Biochemist: The target is a phage tail assembly protein from Klebsiella pneumoniae, and the binder is an antibody Fv.

Target sequence: MTESKTIPGNTAEIKLDFPFTTLGGVEISTVTMRSPTVRDRLINLKSNKPESDATLDLIANLCGLEASDLMNMEVSDYFLLEKQFNVFLLPLAKRAKVK

Starting design: VH: QVQLKQSGPGLVQPSQSLSITCTVSGFLLDLYNVHWVRQSPGKGLEWLGVIEFDGDTEYNTPFTSRLSINKDNSKSQVFFKMNSLQSNDTAIYYCARPYLVNPGVLLYWGQGTLVTVSA VL: DILLTQSPVILSVSPGERVSFSCRASQSVFGELHWYQQRTNGSPRLLIKYESVLMSGIPSRFSGSGSGTDFTLSINSVESEDIADYYCQQSFSYPLTFGAGTKLELK

Predicted starting complex, target first:
């Protein structure tokens, strides 16, 4: 387990409308997402996977989940995760204004 | 399955306005930016501007006074409007969707809209 | 604005030959240099991102390389389906800019 005390951005909690169970049997009703680093962006951008697969890997990693866990989510909840990722790319001053 | 479909070709009189609708499917406008690029024999491919997922816009400097990009997320439509067209505005106009992670890498393109400004 | 200069304007080659397309930037773009293919009557198609990363579904005969300001797209054995215009594009700063293109044609 990595014990990092410094995060280059914020973390956010996303409450799901449709809780799901991971392949490891963990029930998830709230997802915690960390802010992406430059490394996270570069790994995604330099991937030669189809865009959807690379995006799924990125979102899963930021949430501390596996891509296969996310495959069982209701898609509307998954889009909440992608939206939060977009918010993390904004300058801090703009984040509070995004609906 | 990602598609950007543009309204059809247009003949525009000098000094009039151009309007193009880009209707998208396979992604949400709440999540992705949409760029506009035109292609003409004289200037080649030329970036015009972008509407961001949050509704903010950026325009290329020569167009700031006459270009307006808006969208309706619920209709999956982006609206491109350019005023005061002249003959050198004759071009094929494209909407394009970038990567989520890098808004400058244009992955999916519309089919293009040929716009002819009469002499 | 960052100027991208492509050379040559036209490449005429026989099938099976190796061909290289040159793109030079007026300043460093820090690896944010991308290549597009455009066939007659088609929209641009992203081939290579970040100098050298081949897009999914693009044949392995295509490759990209570069450093700082000098960038190269290569096809190691040209096929008839490769006939198109090829453009470089930088995403380092707004405005996004494109090269003027290189036309690939068969002899």
């Amino acid at each position: 387990m990595t014990e990092s005390k410094t995060i280059p951005g914020n973390t956010a909690e996303i409450k799901l409308d449709f809780p799901f169970t991971t392949l490891g049997g963990v029930e998830i009703s709230t997802v915690t997402m960390r802010s992406p680093t430059v490394r996270d962006r570069l790994i995604n951008l330099k991937s030669n996977k189809p865009e959807s697969d690379a995006t799924l890997d990125l979102i899963a990693n930021l949430c501390g989940l596996e891509a296969s866990d996310l495959m069982n989510m209701e898609v509307s909840d998954y889009f909440l995760l992608e939206k939060q990722f977009n918010v993390f790319l904004l300058p801090l001053a703009k984040r509070a204004k995004v609906k | 399955q990602v598609q950007l479909k543009q309204s059809g070709p247009g003949l525009v009189q000098p000094s009039q306005s151009l309007s193009i609708t880009c209707t998208v499917s396979g992604f949400l406008l709440d999540l992705y930016n949409v760029h506009w690029v035109r292609q003409s024999p004289g200037k080649g491919l030329e970036w015009l501007g972008v509407i961001e997922f949050d509704g903010d816009t950026e325009y290329n400097t020569p167009f700031t006074s006459r270009l307006s990009i808006n969208k309706d997320n619920s209709k999956s439509q982006v609206f491109f409007k350019m005023n005061s067209l002249q003959s050198n505005d004759t071009a094929i106009y494209y909407c394009a969707r970038p990567y989520l992670v890098n808004p400058g890498v244009l992955l999916y393109w519309g089919q293009g809209t040929l716009v002819t400004v009469s002499a | 604005d960052i100027l991208l200069t492509q050379s040559p304007v036209i490449l005429s080659v026989s099938p099976g030959e190796r061909v290289s397309f040159s793109c030079r930037a007026s300043q460093s773009v820090f690896g944010e240099l991308h290549w597009y293919q455009q066939r007659t009557n088609g929209s641009p198609r992203l081939l290579i991102k970040y100098e050298s990363v081949l897009m999914s579904g693009i044949p392995s005969r295509f490759s990209g390389s570069g450093s700082g300001t000098d960038f190269t797209l290569s096809i190691n054995s040209v096929e008839s389906e490769d006939i198109a215009d090829y453009y470089c594009q930088q995403s380092f700063s707004y405005p996004l800019t494109f090269g003027a293109g290189t036309k690939l044609e068969l002899k």

How does this design sit on the target?

Structural biologist: All the structures and binding outcomes here are computed predictions, not laboratory measurements. Numbering is sequential along each chain, and binder residues carry a VH or VL label.

The site is mostly helical. On one stretch, VH L28 and L31 cover target F79, VH F53 lies against target N86 and L90, and VH E52, D54 and D56 form salt bridges with target K94. CDR-H3 spans from target F85 to a second stretch that includes N44, L45 and E51, where VH R97 pairs with the glutamate. VL meets the target between L45 and P50, mainly through CDR-L2.

Biochemist: Each round is compared with the parent, the best design so far. What does the first swap, VH L28P, do?

Structural biologist: The predicted effect is neutral, and the parent stays. Proline at this CDR-H1 position rests against target F79 as leucine does, so a compact nonpolar ring seems sufficient for that contact.

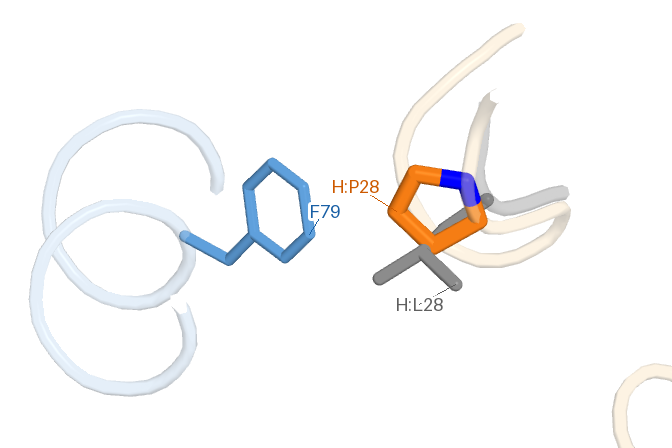
VH L28P beside target F79, with the old side chain in gray, the new one in orange and the target in blue. In every panel, a dashed line is a polar contact in that particular model; only those that persist from model to model count as bonds in the text.

Biochemist: What about VH N102Q together with VL V53T?

Structural biologist: The pair is predicted to improve binding, and both swaps carry forward. In CDR-H3, the longer VH Q102 keeps the contact with target L45. In CDR-L2, VL T53 still touches target K46 and adds N48, while VH V101 picks up target L58. Threonine resembles valine in shape but has a hydroxyl, which may suit those polar neighbours. Since the swaps come together, neither can take the credit alone.

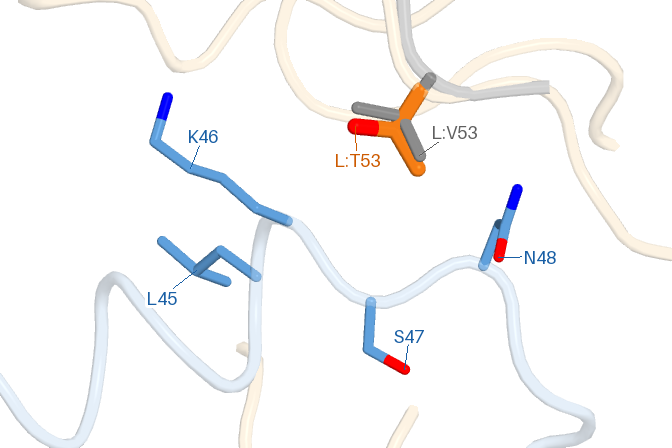
VL V53T with target L45, K46, S47 and N48.

Biochemist: How does VH F53W fare?

Structural biologist: The modelled interaction gets stronger, making this the new parent. Phenylalanine at this CDR-H2 position contacts target N86 and L90. Tryptophan keeps both and extends to target K83 and V98, so its larger double ring probably helps by covering more nonpolar surface. The gain comes even though VH E52 loses its salt bridge to target K94.

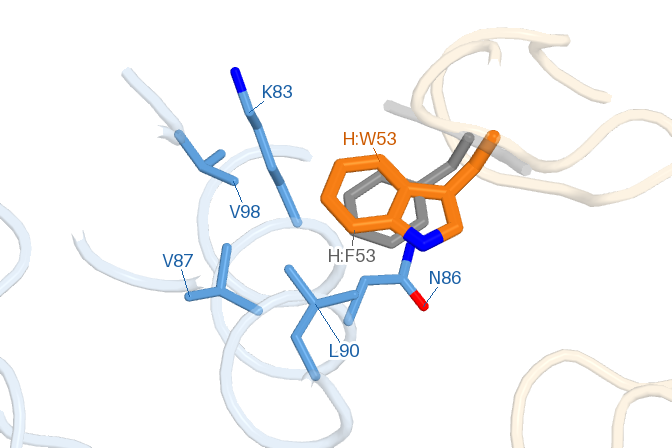
VH F53W among target K83, N86, V87, L90 and V98.

Biochemist: And VH W53Y, at the same position?

Structural biologist: That is a far poorer predicted binder, so tryptophan stays. Tyrosine touches target N86 and L90 and hydrogen bonds to the N86 backbone, but gives up K83 and V98. The salt bridge from VH E52 to target K94 returns, yet these polar gains do not compensate. I infer that broad coverage matters here, and that a single ring cannot supply it.

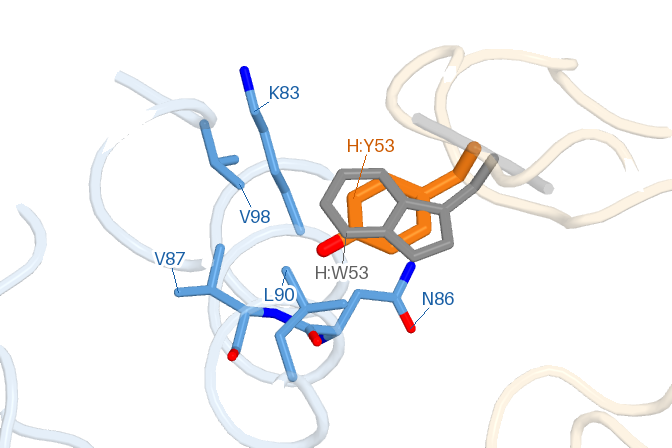
VH W53Y with target K83, N86, V87, L90 and V98.

Biochemist: What happens with VH L100Y?

Structural biologist: The predicted effect is positive, and the swap is kept. In the parent, this CDR-H3 leucine lies against target E82 and F85. Tyrosine retains those and adds target T55 and N86. It also hydrogen bonds to target N86 and the E82 backbone, while its own backbone bonds to target E51. A ring tipped with a hydroxyl seems well suited to this mixed surface, where it links both stretches of the site. Nearby, VH Q102 gains a hydrogen bond to target N44, and VH V101 loses touch with target L45.

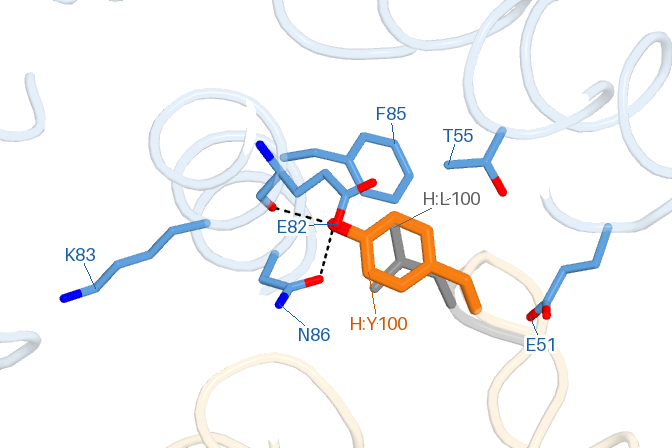
VH L100Y with target E51, T55, E82, K83, F85 and N86.

Biochemist: What about its neighbour, VH V101G?

Structural biologist: This design is superior by the score and becomes the parent. Valine sits against target N44, L58 and F85, whereas glycine only grazes target R41, F85 and L89. VH Y100 also loses its packing against target N86, though VH Q102 adds a hydrogen bond to the target N44 backbone. The contacts alone do not explain the gain. Glycine allows backbone shapes that valine resists, so it may let CDR-H3 settle more comfortably.

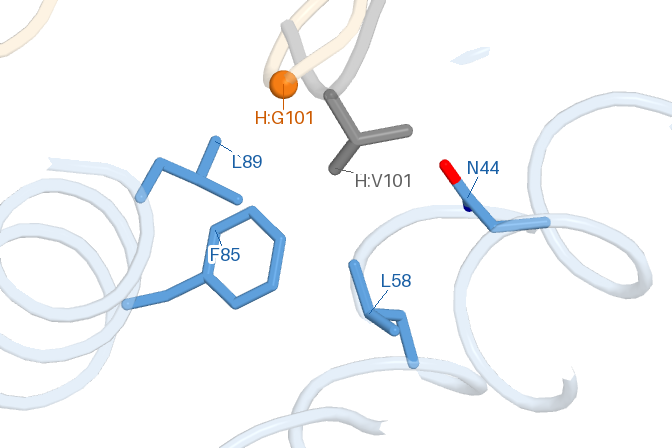
VH V101G with target N44, L58, F85 and L89.

Biochemist: How do VH L28S and VL T53D do together?

Structural biologist: They are predicted to impair binding, and neither is kept. The small, polar VH S28 gives up leucine's contact with target F79, while VL D53 touches target K46 just as threonine does. Uncovering the phenylalanine is a plausible cost, but the new negative charge, which forms no salt bridge, could also contribute.

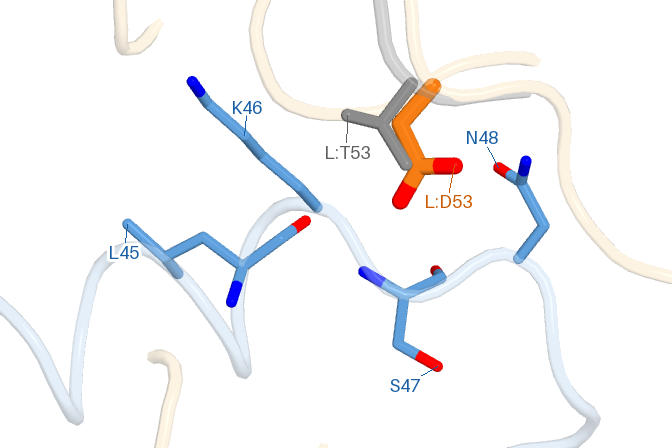
VL T53D beside target L45, K46, S47 and N48.

Biochemist: What does VH E52P do?

Structural biologist: Predicted binding is about the same, so the parent stands. In this parent, VH E52 again pairs with target K94, and proline replaces that salt bridge with no lasting contact. VH Y100 regains its packing against target N86. With VH D54 and D56 also serving that lysine, a third acid in CDR-H2 looks dispensable.

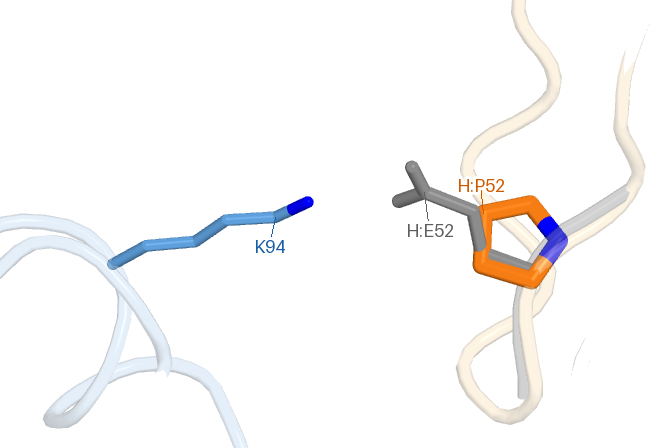
VH E52P with target K94.

Biochemist: And VH D54E with VH L107I?

Structural biologist: The pair is level with the parent by the score and is not adopted. VH E54 is one carbon longer than aspartate but preserves the charge and the salt bridge to target K94. In CDR-H3, VH I107 loses leucine's contact with target E51. That contact may be minor, although opposing effects of the two swaps could be cancelling.

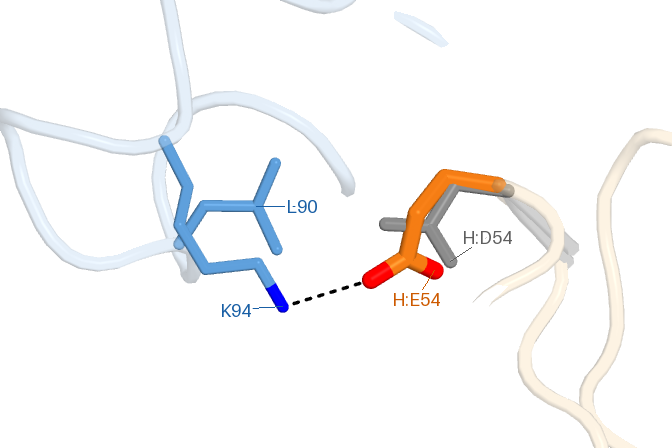
VH D54E with target L90 and K94.

Biochemist: What is the outcome of VL T53Y?

Structural biologist: The modelled interaction hardly changes, and threonine remains. Tyrosine keeps target K46 and also reaches L45, while VH Q102 loses its hydrogen bond to the target N44 backbone. A bigger side chain brings no net benefit here, perhaps because one contact is traded for another.

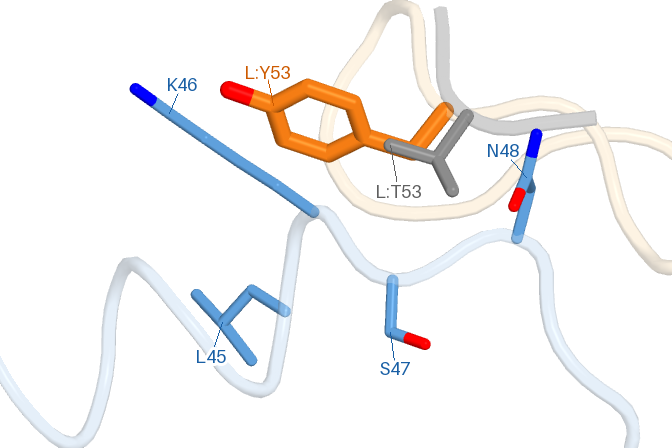
VL T53Y alongside target L45, K46, S47 and N48.

Biochemist: How about VL T53I plus VL L54T?

Structural biologist: The predicted effect is neutral, leaving the parent in place. VL I53 still meets target K46. VL L54 hydrogen bonds through its backbone to target N48, but threonine only brushes that residue. Elsewhere, VH E52 loses its salt bridge and VH Q102 its bond to the target N44 backbone, while VH Y100 regains packing with target N86. The lost polar contacts seem to count for little, or to be offset.

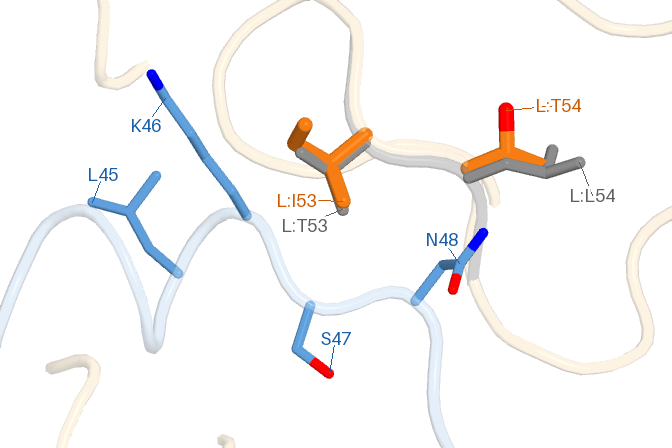
VL T53I and VL L54T with target L45, K46, S47 and N48.

Biochemist: And VL T53N?

Structural biologist: It is a comparable predicted binder, so the parent is unchanged. Asparagine keeps the contact with target K46 and hydrogen bonds to the backbone of target L45 and S47. VH Y100 again rests against target N86. The new bonds may simply replace ones that these groups would otherwise make with water.

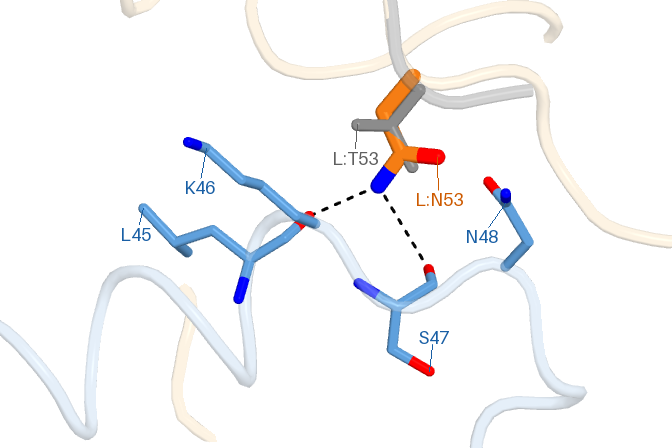
VL T53N next to target L45, K46, S47 and N48.

Biochemist: What comes of VH Y32Q with VH W53H?

Structural biologist: The modelled interaction gets weaker, and both swaps are dropped. In this parent, VH W53 spans target K83, N86, V87, L90 and V98, but the smaller, more polar histidine retains only N86. In CDR-H1, VH Y32 merely skims target E51 and E82, and glutamine skims E51 alone. Losing tryptophan is the likelier cause, in keeping with phenylalanine and tyrosine at that position, though this round cannot separate the swaps.

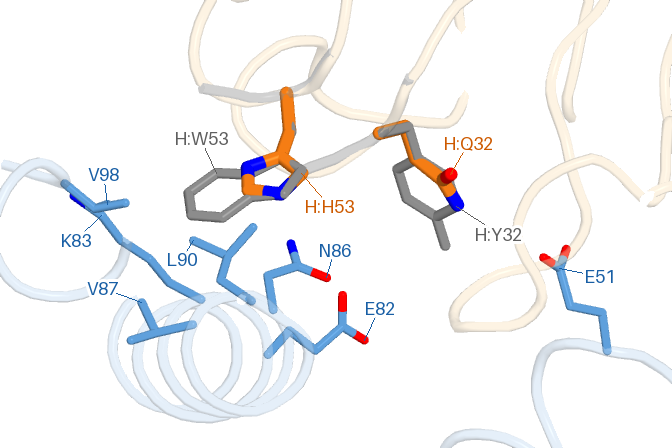
VH W53H and VH Y32Q with target E51, E82, K83, N86, V87, L90 and V98.

Biochemist: How does VH L31I compare?

Structural biologist: Predicted binding holds steady, and leucine stays. Isoleucine keeps this CDR-H1 position against target F79 and E82, and its backbone still hydrogen bonds to target N86. It loses target K83, while VH Y100 gains target I59. Either branching pattern appears to fit.

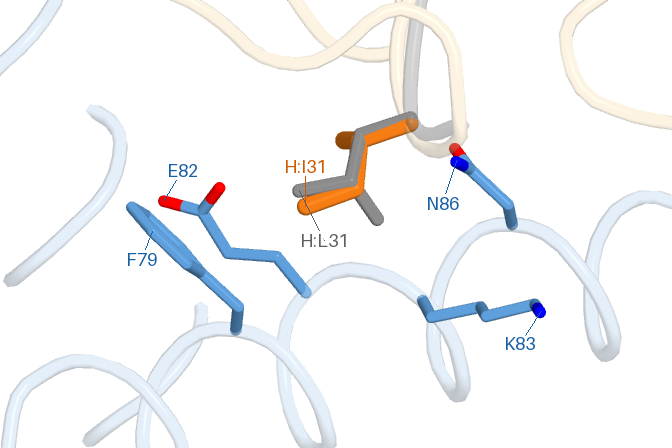
VH L31I with target F79, E82, K83 and N86.

Biochemist: What about VH Y99R with VL Y50D?

Structural biologist: That design is inferior by the score and is set aside. In CDR-H3, VH R99 still lies against target E51 and adds hydrogen bonds to the side chain and backbone of target N44, but VH Q102 loses both of its own bonds there. VL D50 scarcely reaches target L45, which the tyrosine covers. VL T53 also loses target K46, while VH Y100 gains packing against target E51. Replacing a ring beside a leucine with a charge may be costly, as may displacing the glutamine's bonds, so either swap could be responsible.

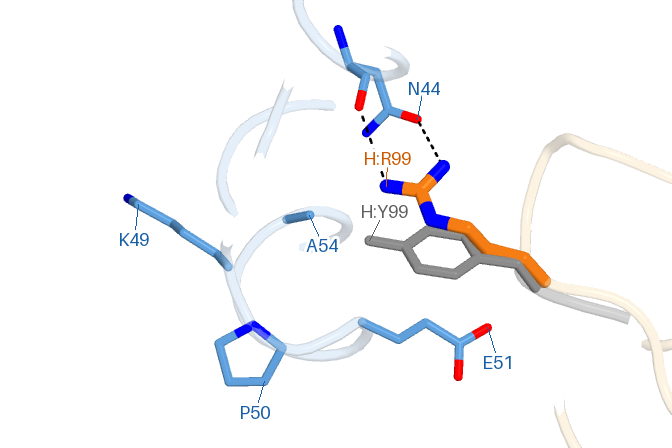
VH Y99R with target N44, K49, P50, E51 and A54.

Biochemist: Which design is best overall?

Structural biologist: The one carrying VH F53W, L100Y, V101G and N102Q with VL V53T. It is a far better predicted binder than the start, and its interface is modelled with confidence.

Final design: VH: QVQLKQSGPGLVQPSQSLSITCTVSGFLLDLYNVHWVRQSPGKGLEWLGVIEWDGDTEYNTPFTSRLSINKDNSKSQVFFKMNSLQSNDTAIYYCARPYYGQPGVLLYWGQGTLVTVSA VL: DILLTQSPVILSVSPGERVSFSCRASQSVFGELHWYQQRTNGSPRLLIKYESTLMSGIPSRFSGSGSGTDFTLSINSVESEDIADYYCQQSFSYPLTFGAGTKLELK

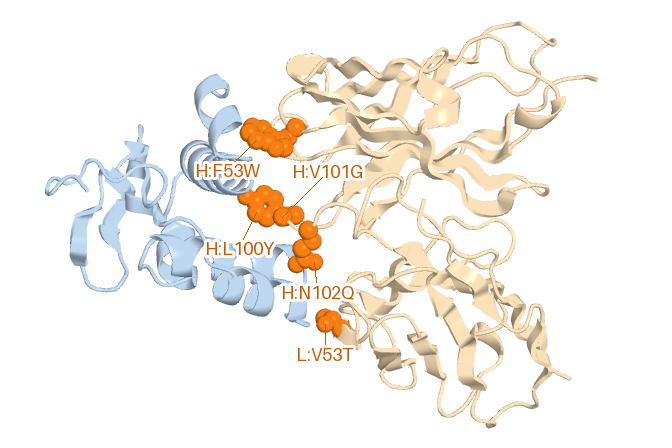
The whole final complex, with the target in pale blue, the binder in pale orange and the side chains that differ from the start as orange spheres.

Biochemist: So what does this target want from a binder?

Structural biologist: The predictions favor two large aromatics: tryptophan at VH 53, spread across target K83, N86, V87, L90 and V98, and tyrosine at VH 100, combining contact with target T55, E82 and F85 with hydrogen bonding. Beside that tyrosine, they prefer glycine to valine at VH 101. Glutamine at VH 102, which bonds to target N44, and threonine at VL 53 are supported as a pair.

Around these, the favored design has nonpolar side chains at VH 28 and 31 over target F79, CDR-H2 acids facing target K94, and VH R97 paired with target E51. There is some latitude, since the acid at VH 52 can go, and VL 53 accepts tyrosine or asparagine without gain.

The clearest thing to avoid is a smaller ring at VH 53. The predictions also disfavor serine at VH 28 combined with aspartate at VL 53, and charged replacements for the tyrosines at VH 99 and VL 50 together. Extra hydrogen bonds alone do not ensure stronger predicted binding at this site.